The target was a redoxin domain-containing protein from Leptospira.

Target sequence: MPKFSIEDQYGKTFTHQSQKGKPVLILGCELKDIELCRKLGRKIYWKMQNLLWKDSNKVSFLFYLNLKETNSLVEKYLEDAKSKEFESVLLDRKGELAEGLQREKAYLRIFDKKGKQIHREYLSEVDETKIKEIHSILKEEI

Starting minibinder: QFNLSEEQKEGLGKIAEEAEEQGLSALEFIRRMAAFFKANGLSNFFFIPPEDDEEEVEELAEDMLAFAKRAAQQ

The two are predicted to dock like this:
């Protein structure tokens, strides 16, 4: 797992070390692709809540945006929206997770309980076949 | 396992019943679920899709409804 220390829009800090002990699904995008990541993230998250059911709290689901080359006005806009949106979004201002991101695609990575990367994929959509694949991977790692 | 109290399970059951019996729109149901999660300090996935993305609204509502009905039966 890449080293990172990133705050969400509520000021809570997430680190690569604090994710150990659980499998982790990380979905990330460039800022300009935020709506793609939000859409795919909502779909993956809610499908996994139903499929993993009693085991859903044994998986960490993280969503991040690369803000490395953004300005303070963009960050203020994101902060002003936080009272209306409850989804935790890791605001990667330093680009610690920026390597590997591609425009117009969501970058999906899955890590085991020890932080070892076990899956990596670029997504522009998520169909039922992909949902079943993600479920199978997560279930094996729980 | 999801650590829902008996009261929270009942609340989810009521929202699911209202959605089906009273014919709540998918979007209205999503808003009711989001308000419930916020009020109960549950998940941070209170995320309303764009209203004009009817396919996503319907699919999300179906997934949330399935979750709520299952939670109410435990």
């Amino acid at each position: 797992m890449p080293k990172f220390s990133i705050e969400d829009q509520y000021g809570k800090t997430f680190t690569h070390q604090s994710q150990k002990g659980k499998p982790v699904l990380i979905l990330g995008c460039e800022l300009k692709d935020i709506e793609l990541c939000r859409k795919l993230g909502r779909k993956i998250y809610w499908k996994m809540q139903n499929l993993l059911w009693k085991d859903s709290n044994k998986v960490s689901f993280l969503f991040y945006l690369n803000l490395k080359e953004t300005n303070s006005l963009v960050e203020k806009y994101l902060e002003d929206a936080k009272s209306k949106e409850f989804e935790s979004v890791l605001l990667d201002r330093k680009g610690e997770l920026a390597e590997g991101l591609q425009r117009e695609k969501a970058y999906l990575r899955i890590f085991d309980k020890k932080g070892k990367q076990i899956h990596r994929e670029y997504l522009s959509e998520v169909d039922e076949t992909k949902i079943k694949e993600i479920h199978s991977i997560l279930k094996e790692e729980i | 396992q999801f650590n829902l109290s008996e009261e929270q399970k009942e609340g989810l059951g009521k929202i699911a019943e209202e959605a089906e019996e009273q014919g709540l729109s998918a979007l209205e149901f999503i808003r009711r679920m989001a308000a419930f999660f916020k009020a109960n300090g549950l998940s941070n996935f209170f995320f309303i899709p764009p209203e004009d993305d009817e396919e996503e609204v319907e699919e999300l509502a179906e997934d949330m409804l399935a979750f709520a009905k299952r939670a109410a039966q435990q």

All structures and effects on binding described here are a model's predictions, not measurements.

## Trial 1: Phe46 and Phe67

In the model, mutating binder phenylalanine 46 to valine and phenylalanine 67 to serine left binding far weaker than in the starting design, the first baseline. Phe46, in a loop, had rested against target Phe86 and shared a backbone hydrogen bond with it; valine made no lasting contact. Phe67, in helix 3, had lain against target Trp46 and Trp53. Serine still reached Trp53 and hydrogen-bonded to target Asn50, but lost Trp46. The binder shifted, and salt bridges to target Arg42 and Lys43 broke. Removing two rings probably cost valuable nonpolar contact, though their shares could not be separated.

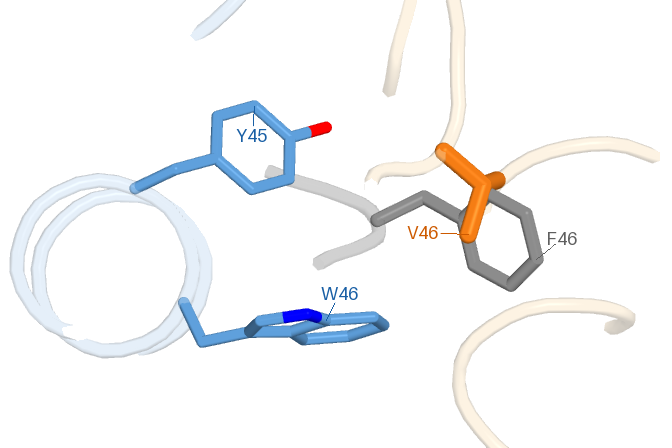
Phenylalanine 46 to valine near target Tyr45 and Trp46, with the old binder overlaid on the new pose, the old side chain gray, the new one orange and target residues blue. In every panel, a dashed line is a polar contact in that particular model; the description keeps to bonds found in a majority of the models.

## Trial 2: Phe46 and Glu56

Following mutation of phenylalanine 46 to leucine and glutamate 56 to glycine, the binder was predicted to bind less tightly than the baseline. Leucine lost target Phe86 and only grazed Glu87. Glu56, in helix 3, had lain against target Lys39 and formed a salt bridge with Arg42, and glycine did neither. Glycine also tends to destabilize helices, which may have added to the cost.

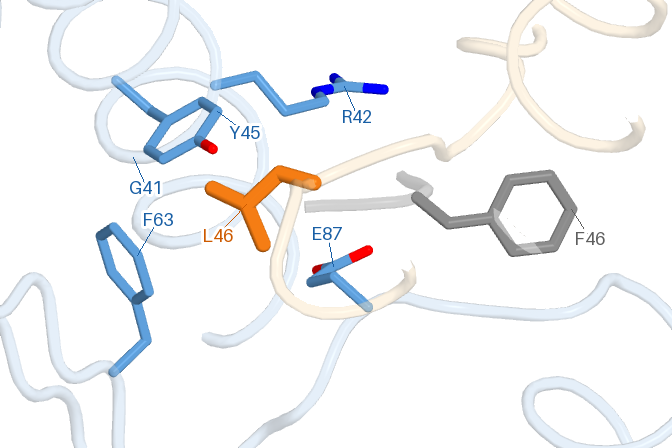
Phenylalanine 46 to leucine, overlaid on the new pose, near target Arg42, Tyr45 and Glu87.

## Trial 3: Phe46 and Glu56 again

Changing phenylalanine 46 to isoleucine and glutamate 56 to tryptophan greatly weakened predicted binding. Isoleucine touched target Trp46 in place of Phe86, without the backbone hydrogen bond. Tryptophan lay against target Lys39 and Lys43, but the salt bridge to Arg42 was gone. A large neutral ring was plausibly a poor substitute for a carboxylate beside three positive side chains.

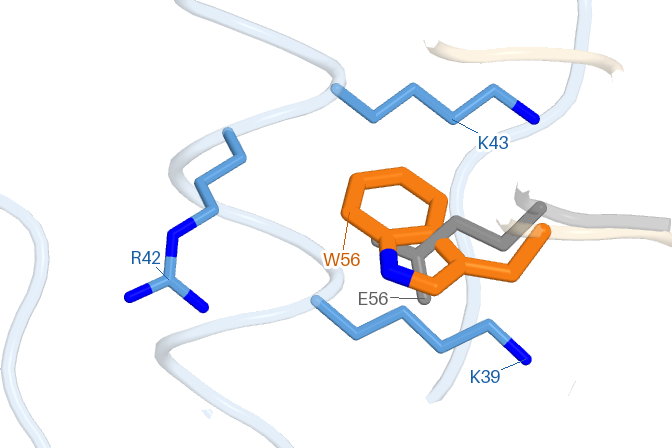
Glutamate 56 to tryptophan beside target Lys39, Arg42 and Lys43.

## Trial 4: Glu56 and Leu60

Once glutamate 56 became lysine and leucine 60 became proline, the modelled grip was looser than the baseline's. Neither new residue kept a steady hold on the target. Lysine brought a positive charge to a position that had paired with target Arg42. Proline gave up the contact between Leu60 and target Trp46 and may have distorted helix 3. The salt bridge from binder Asp53 to target Lys39 also disappeared.

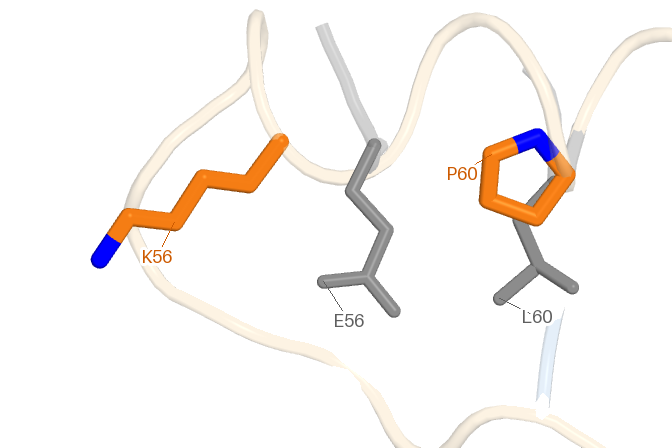
Glutamate 56 to lysine and leucine 60 to proline, overlaid on the new pose, with no target residue near enough to draw.

## Trial 5: Phe2 and Asp63

In the model, mutating phenylalanine 2 to leucine and aspartate 63 to glutamine appeared to make a poorer binder. Near the N-terminus, Phe2 had only brushed the target, whereas leucine settled against its Trp53 and Lys54. In helix 3, glutamine kept the contact with target Lys47 and added a hydrogen bond to Asn50, but could not form the aspartate's salt bridge. Binder Glu59 lost its bridge to Lys47 as well, suggesting that the new contacts did not repay the lost charge pairing.

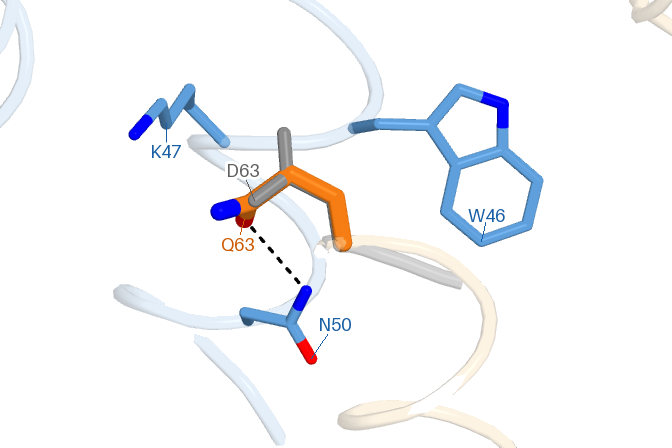
Aspartate 63 to glutamine beside target Trp46, Lys47 and Asn50.

## Trial 6: Gln1 and Leu60

After glutamine 1 was changed to threonine and leucine 60 to glutamate, the binder was expected to bind less tightly. Threonine rested on target Asn57, which glutamine had scarcely reached. Glu60 stayed against target Trp46 and formed a salt bridge with Arg42, but binder Glu56 lost its own bridge to that arginine. One ion pair thus replaced another, while the tryptophan acquired a charged neighbor that probably suited it less than leucine.

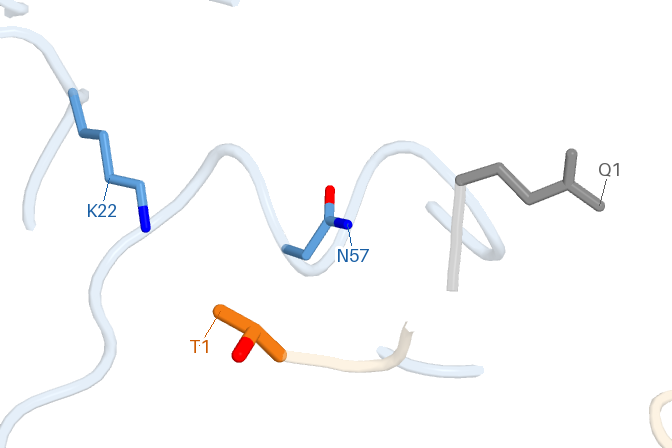
Glutamine 1 to threonine, overlaid on the new pose, near target Lys22 and Asn57.

## Trial 7: Lys38 and Glu56

Mutating lysine 38 to isoleucine and glutamate 56 to phenylalanine weakened computed binding. Position 38, in helix 2, moved from target Phe86 to Glu85, a less natural partner for a hydrocarbon side chain. Phe56 lay against target Lys39 and Arg42 without a salt bridge. The binder's loop gained backbone hydrogen bonds to target Glu87 and Arg42, but these apparently did not compensate.

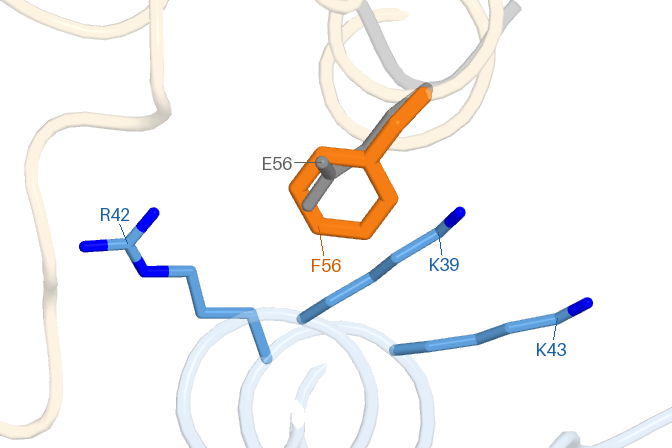
Glutamate 56 to phenylalanine beside target Lys39, Arg42 and Lys43.

## Trial 8: Phe47 and Leu60

With phenylalanine 47 changed to lysine and leucine 60 to serine, the predicted hold was looser than the baseline's. In the loop, lysine kept the ring's contacts with target Arg42 and Glu87, reached Tyr45 and Phe63, and made a backbone hydrogen bond to Trp46. Serine, however, lost the leucine's contact with Trp46, and binder Phe45 left target Phe61. The lost nonpolar packing may have outweighed the lysine's wider reach.

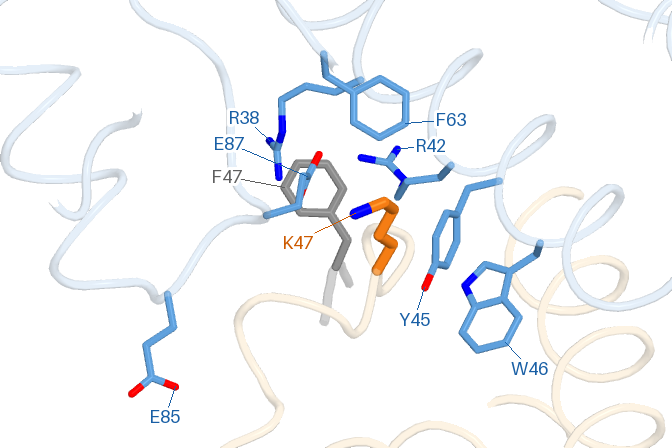
Phenylalanine 47 to lysine among target Arg42, Tyr45, Trp46, Phe63 and Glu87.

## Trial 9: Phe47 and Met64

In the model, changing phenylalanine 47 to leucine and methionine 64 to arginine left the binder much worse at binding. Leucine retained target Glu87 but lost Arg42. Arg64, in helix 3, touched target Trp46 as methionine had, while binder Phe67 lost its backbone hydrogen bond to Asn50. These modest changes did not explain so large a drop. One possibility was that arginine fitted poorly among the nonpolar residues around Trp46.

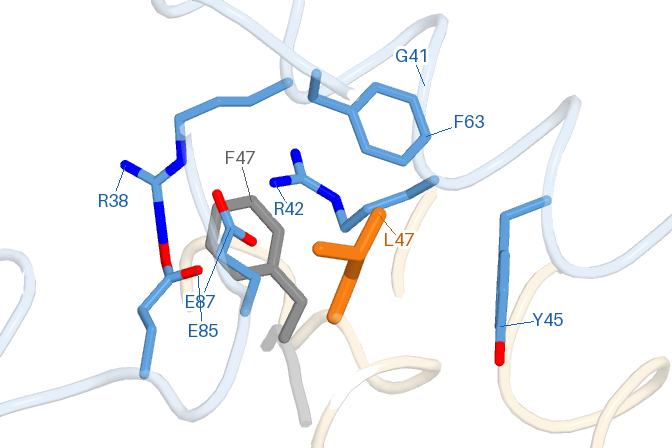
Phenylalanine 47 to leucine near target Arg42, Tyr45 and Glu87.

## Trial 10: Gln1 and Asn44

Following mutation of glutamine 1 to serine and asparagine 44 to valine, the binder was predicted to bind more tightly, and this design became the baseline. Where glutamine had hardly touched the target, serine made a backbone hydrogen bond to its Gln49 and rested on Asn57. Binder Asn3 also gained a hydrogen bond to Asn57. Valine, like the asparagine before it, only skimmed the target, but nearby binder Phe45 and Phe47 gained contacts with target Gly41 and Phe86, respectively. Better seating of the N-terminus, the loop or both could have accounted for the gain. The hydrogen bond from binder Ser43 to target Tyr45 was lost and so seemed dispensable.

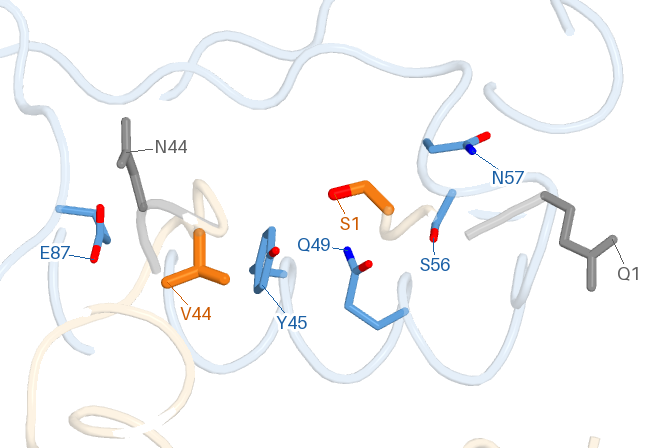
Glutamine 1 to serine and asparagine 44 to valine, overlaid on the new pose, with target Tyr45, Gln49, Asn57 and Glu87.

## Trial 11: Phe46 and Phe67

Changing phenylalanine 46 to glycine and phenylalanine 67 to glutamine sharply weakened predicted binding relative to the new baseline. Phe46 had by then lain against target Glu87, which glycine hardly reached. Glutamine kept contact with target Trp46, Trp53 and Asn50 but lost Gln49, and the binder's N-terminus released Asn57. An amide probably covered the two tryptophans less well than a ring, and glycine may have slackened the loop.

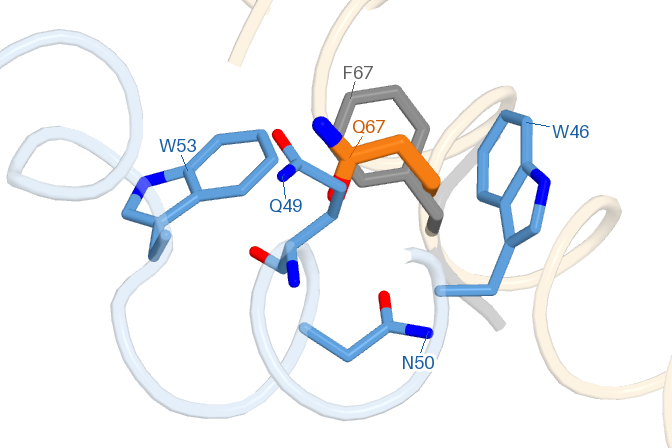
Phenylalanine 67 to glutamine among target Trp46, Gln49, Asn50 and Trp53.

## Trial 12: Ser1 and Pro49

Once serine 1 and proline 49 were both mutated to tryptophan, the modelled grip was far looser than the baseline's. Trp1 hydrogen-bonded to target Gln49 but lost Asn57, as did binder Asn3. In the loop, Pro49 had rested on target Arg42, whereas tryptophan reached Arg38 and Tyr77. Binder Asp53 lost its salt bridge to target Lys39. The added bulk, or the loss of proline's rigidity, may have displaced useful contacts.

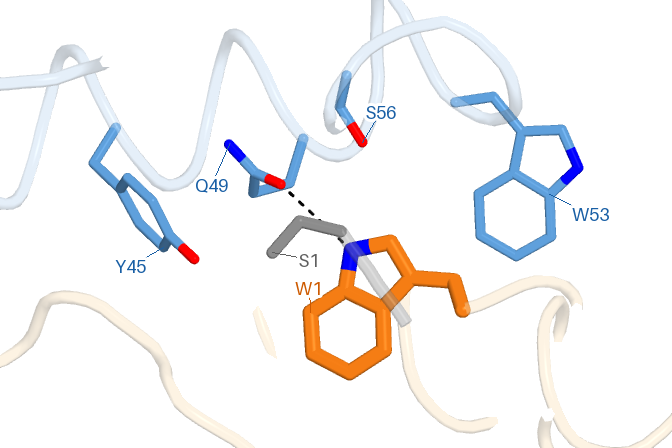
Serine 1 to tryptophan, overlaid on the new pose, near target Tyr45, Gln49 and Trp53.

## Trial 13: Ser43 and Gln74

In the model, mutating serine 43 to arginine and glutamine 74 to aspartate appeared to improve binding, and both were carried into the baseline. At the C-terminus, aspartate kept the glutamine's contact with target Trp53 and added a salt bridge to Lys54. In the loop, Ser43 had been only marginally in touch with target Tyr45, and arginine sat near the like charge of target Lys12, ordinarily an unfavorable arrangement. Binder Phe45 gained target Glu87, while Ser1 eased away from Asn57. The new salt bridge offered the simplest explanation, although neither mutation was tested alone.

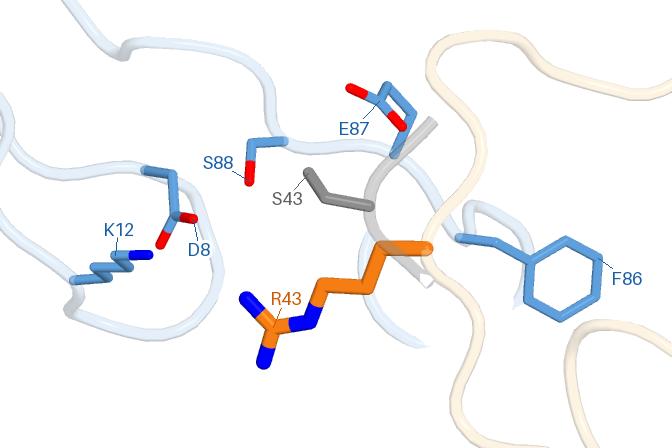
Serine 43 to arginine near target Asp8, Lys12 and Glu87.

## Trial 14: Phe46 and Phe47

After phenylalanine 46 was changed to leucine and phenylalanine 47 to valine, the binder was expected to bind about as tightly as the baseline, which was retained. Position 46 exchanged target Gly41 and Arg42 for Phe86. Valine kept target Glu87 and added Arg38, Glu85 and a backbone hydrogen bond to Arg42. The loop seemed able to find substitute contacts, so neither ring was essential in this background.

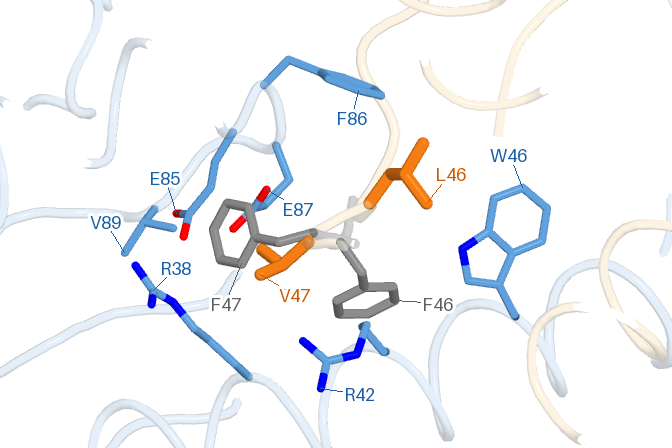
Phenylalanine 46 to leucine and phenylalanine 47 to valine near target Arg38, Arg42, Glu85, Phe86 and Glu87.

## Trial 15: Ser1 and Phe45

Mutating serine 1 to arginine and phenylalanine 45 to tyrosine weakened computed binding. Arginine lay against target Tyr45, whereas serine had lightly touched Asn57. The binder's Phe45 had nestled among target Tyr45, Leu62, Phe63 and Glu87, and tyrosine traded Leu62 for Gly41. Its hydroxyl may have been unwelcome on this largely nonpolar patch, though the arginine could also have been responsible.

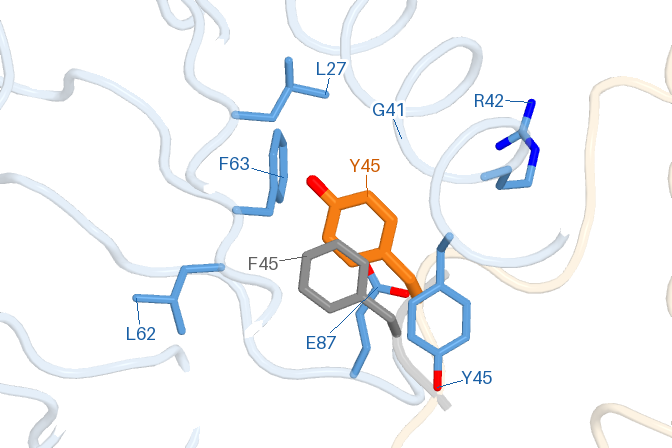
Phenylalanine 45 to tyrosine among target Gly41, Tyr45, Leu62, Phe63 and Glu87.

## Trial 16: Phe46 and Glu51

With phenylalanine 46 changed to glutamine and glutamate 51 to lysine, the predicted grip was about the same as the baseline's, and neither mutation was kept. Glutamine replaced packing against target Gly41 and Arg42 with a backbone hydrogen bond to Glu87. Loop position 51 had no stable target contact with either charge. This tolerance suggested that the earlier losses involving Phe46 owed something to the accompanying mutations or to the different baseline.

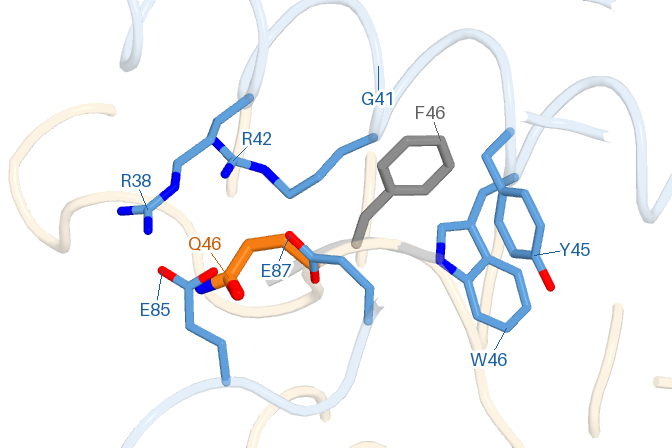
Phenylalanine 46 to glutamine near target Gly41, Arg42 and Glu87.

## What the predictions favored

The best design came from trial 13. It carried Ser1, Arg43, Val44 and Asp74, had a confidently modelled interface, and was predicted to bind better than the starting design.

Final sequence: SFNLSEEQKEGLGKIAEEAEEQGLSALEFIRRMAAFFKANGLRVFFFIPPEDDEEEVEELAEDMLAFAKRAAQD

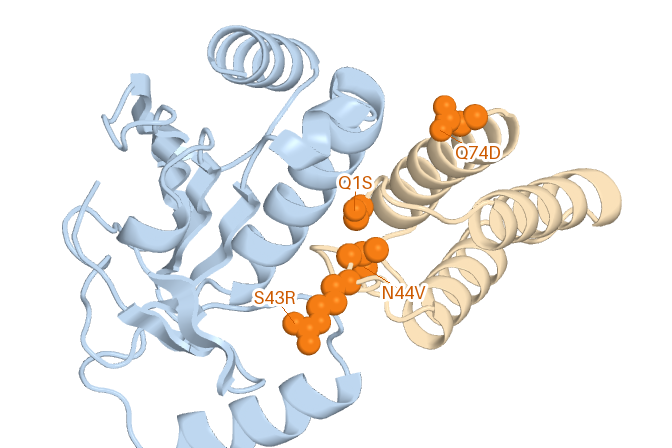
The final complex, with the target pale blue, the binder pale orange and the side chains that differ from the start as orange spheres.

Because mutations came in pairs, preferences at single positions remained inferences. The predictions favored nonpolar cover for target Trp46, supplied by binder Phe37, Val44, Leu60, Met64 and Phe67, with the last ring also spanning to Trp53. They favored keeping binder Phe45 against target Tyr45, Leu62 and Phe63.

Around this core, they favored acidic side chains facing the target's positive charges: binder Asp53 with target Lys39, Glu56 with Arg42, Glu59 with Lys43 and Lys47, Asp63 with Lys47, and Asp74 with Lys54. Binder Asp63, Phe67 and Arg70 also hydrogen-bonded to target Asn50.

Serine was the preferred residue tried at binder position 1, while positions 46, 47 and 51 tolerated some change in the final background. The predictions argued against removing the negative charge at 56 or 63, placing polar or charged residues at 60, 64 or 67, putting glycine or proline into helix 3, and adding bulk at 1 or 49.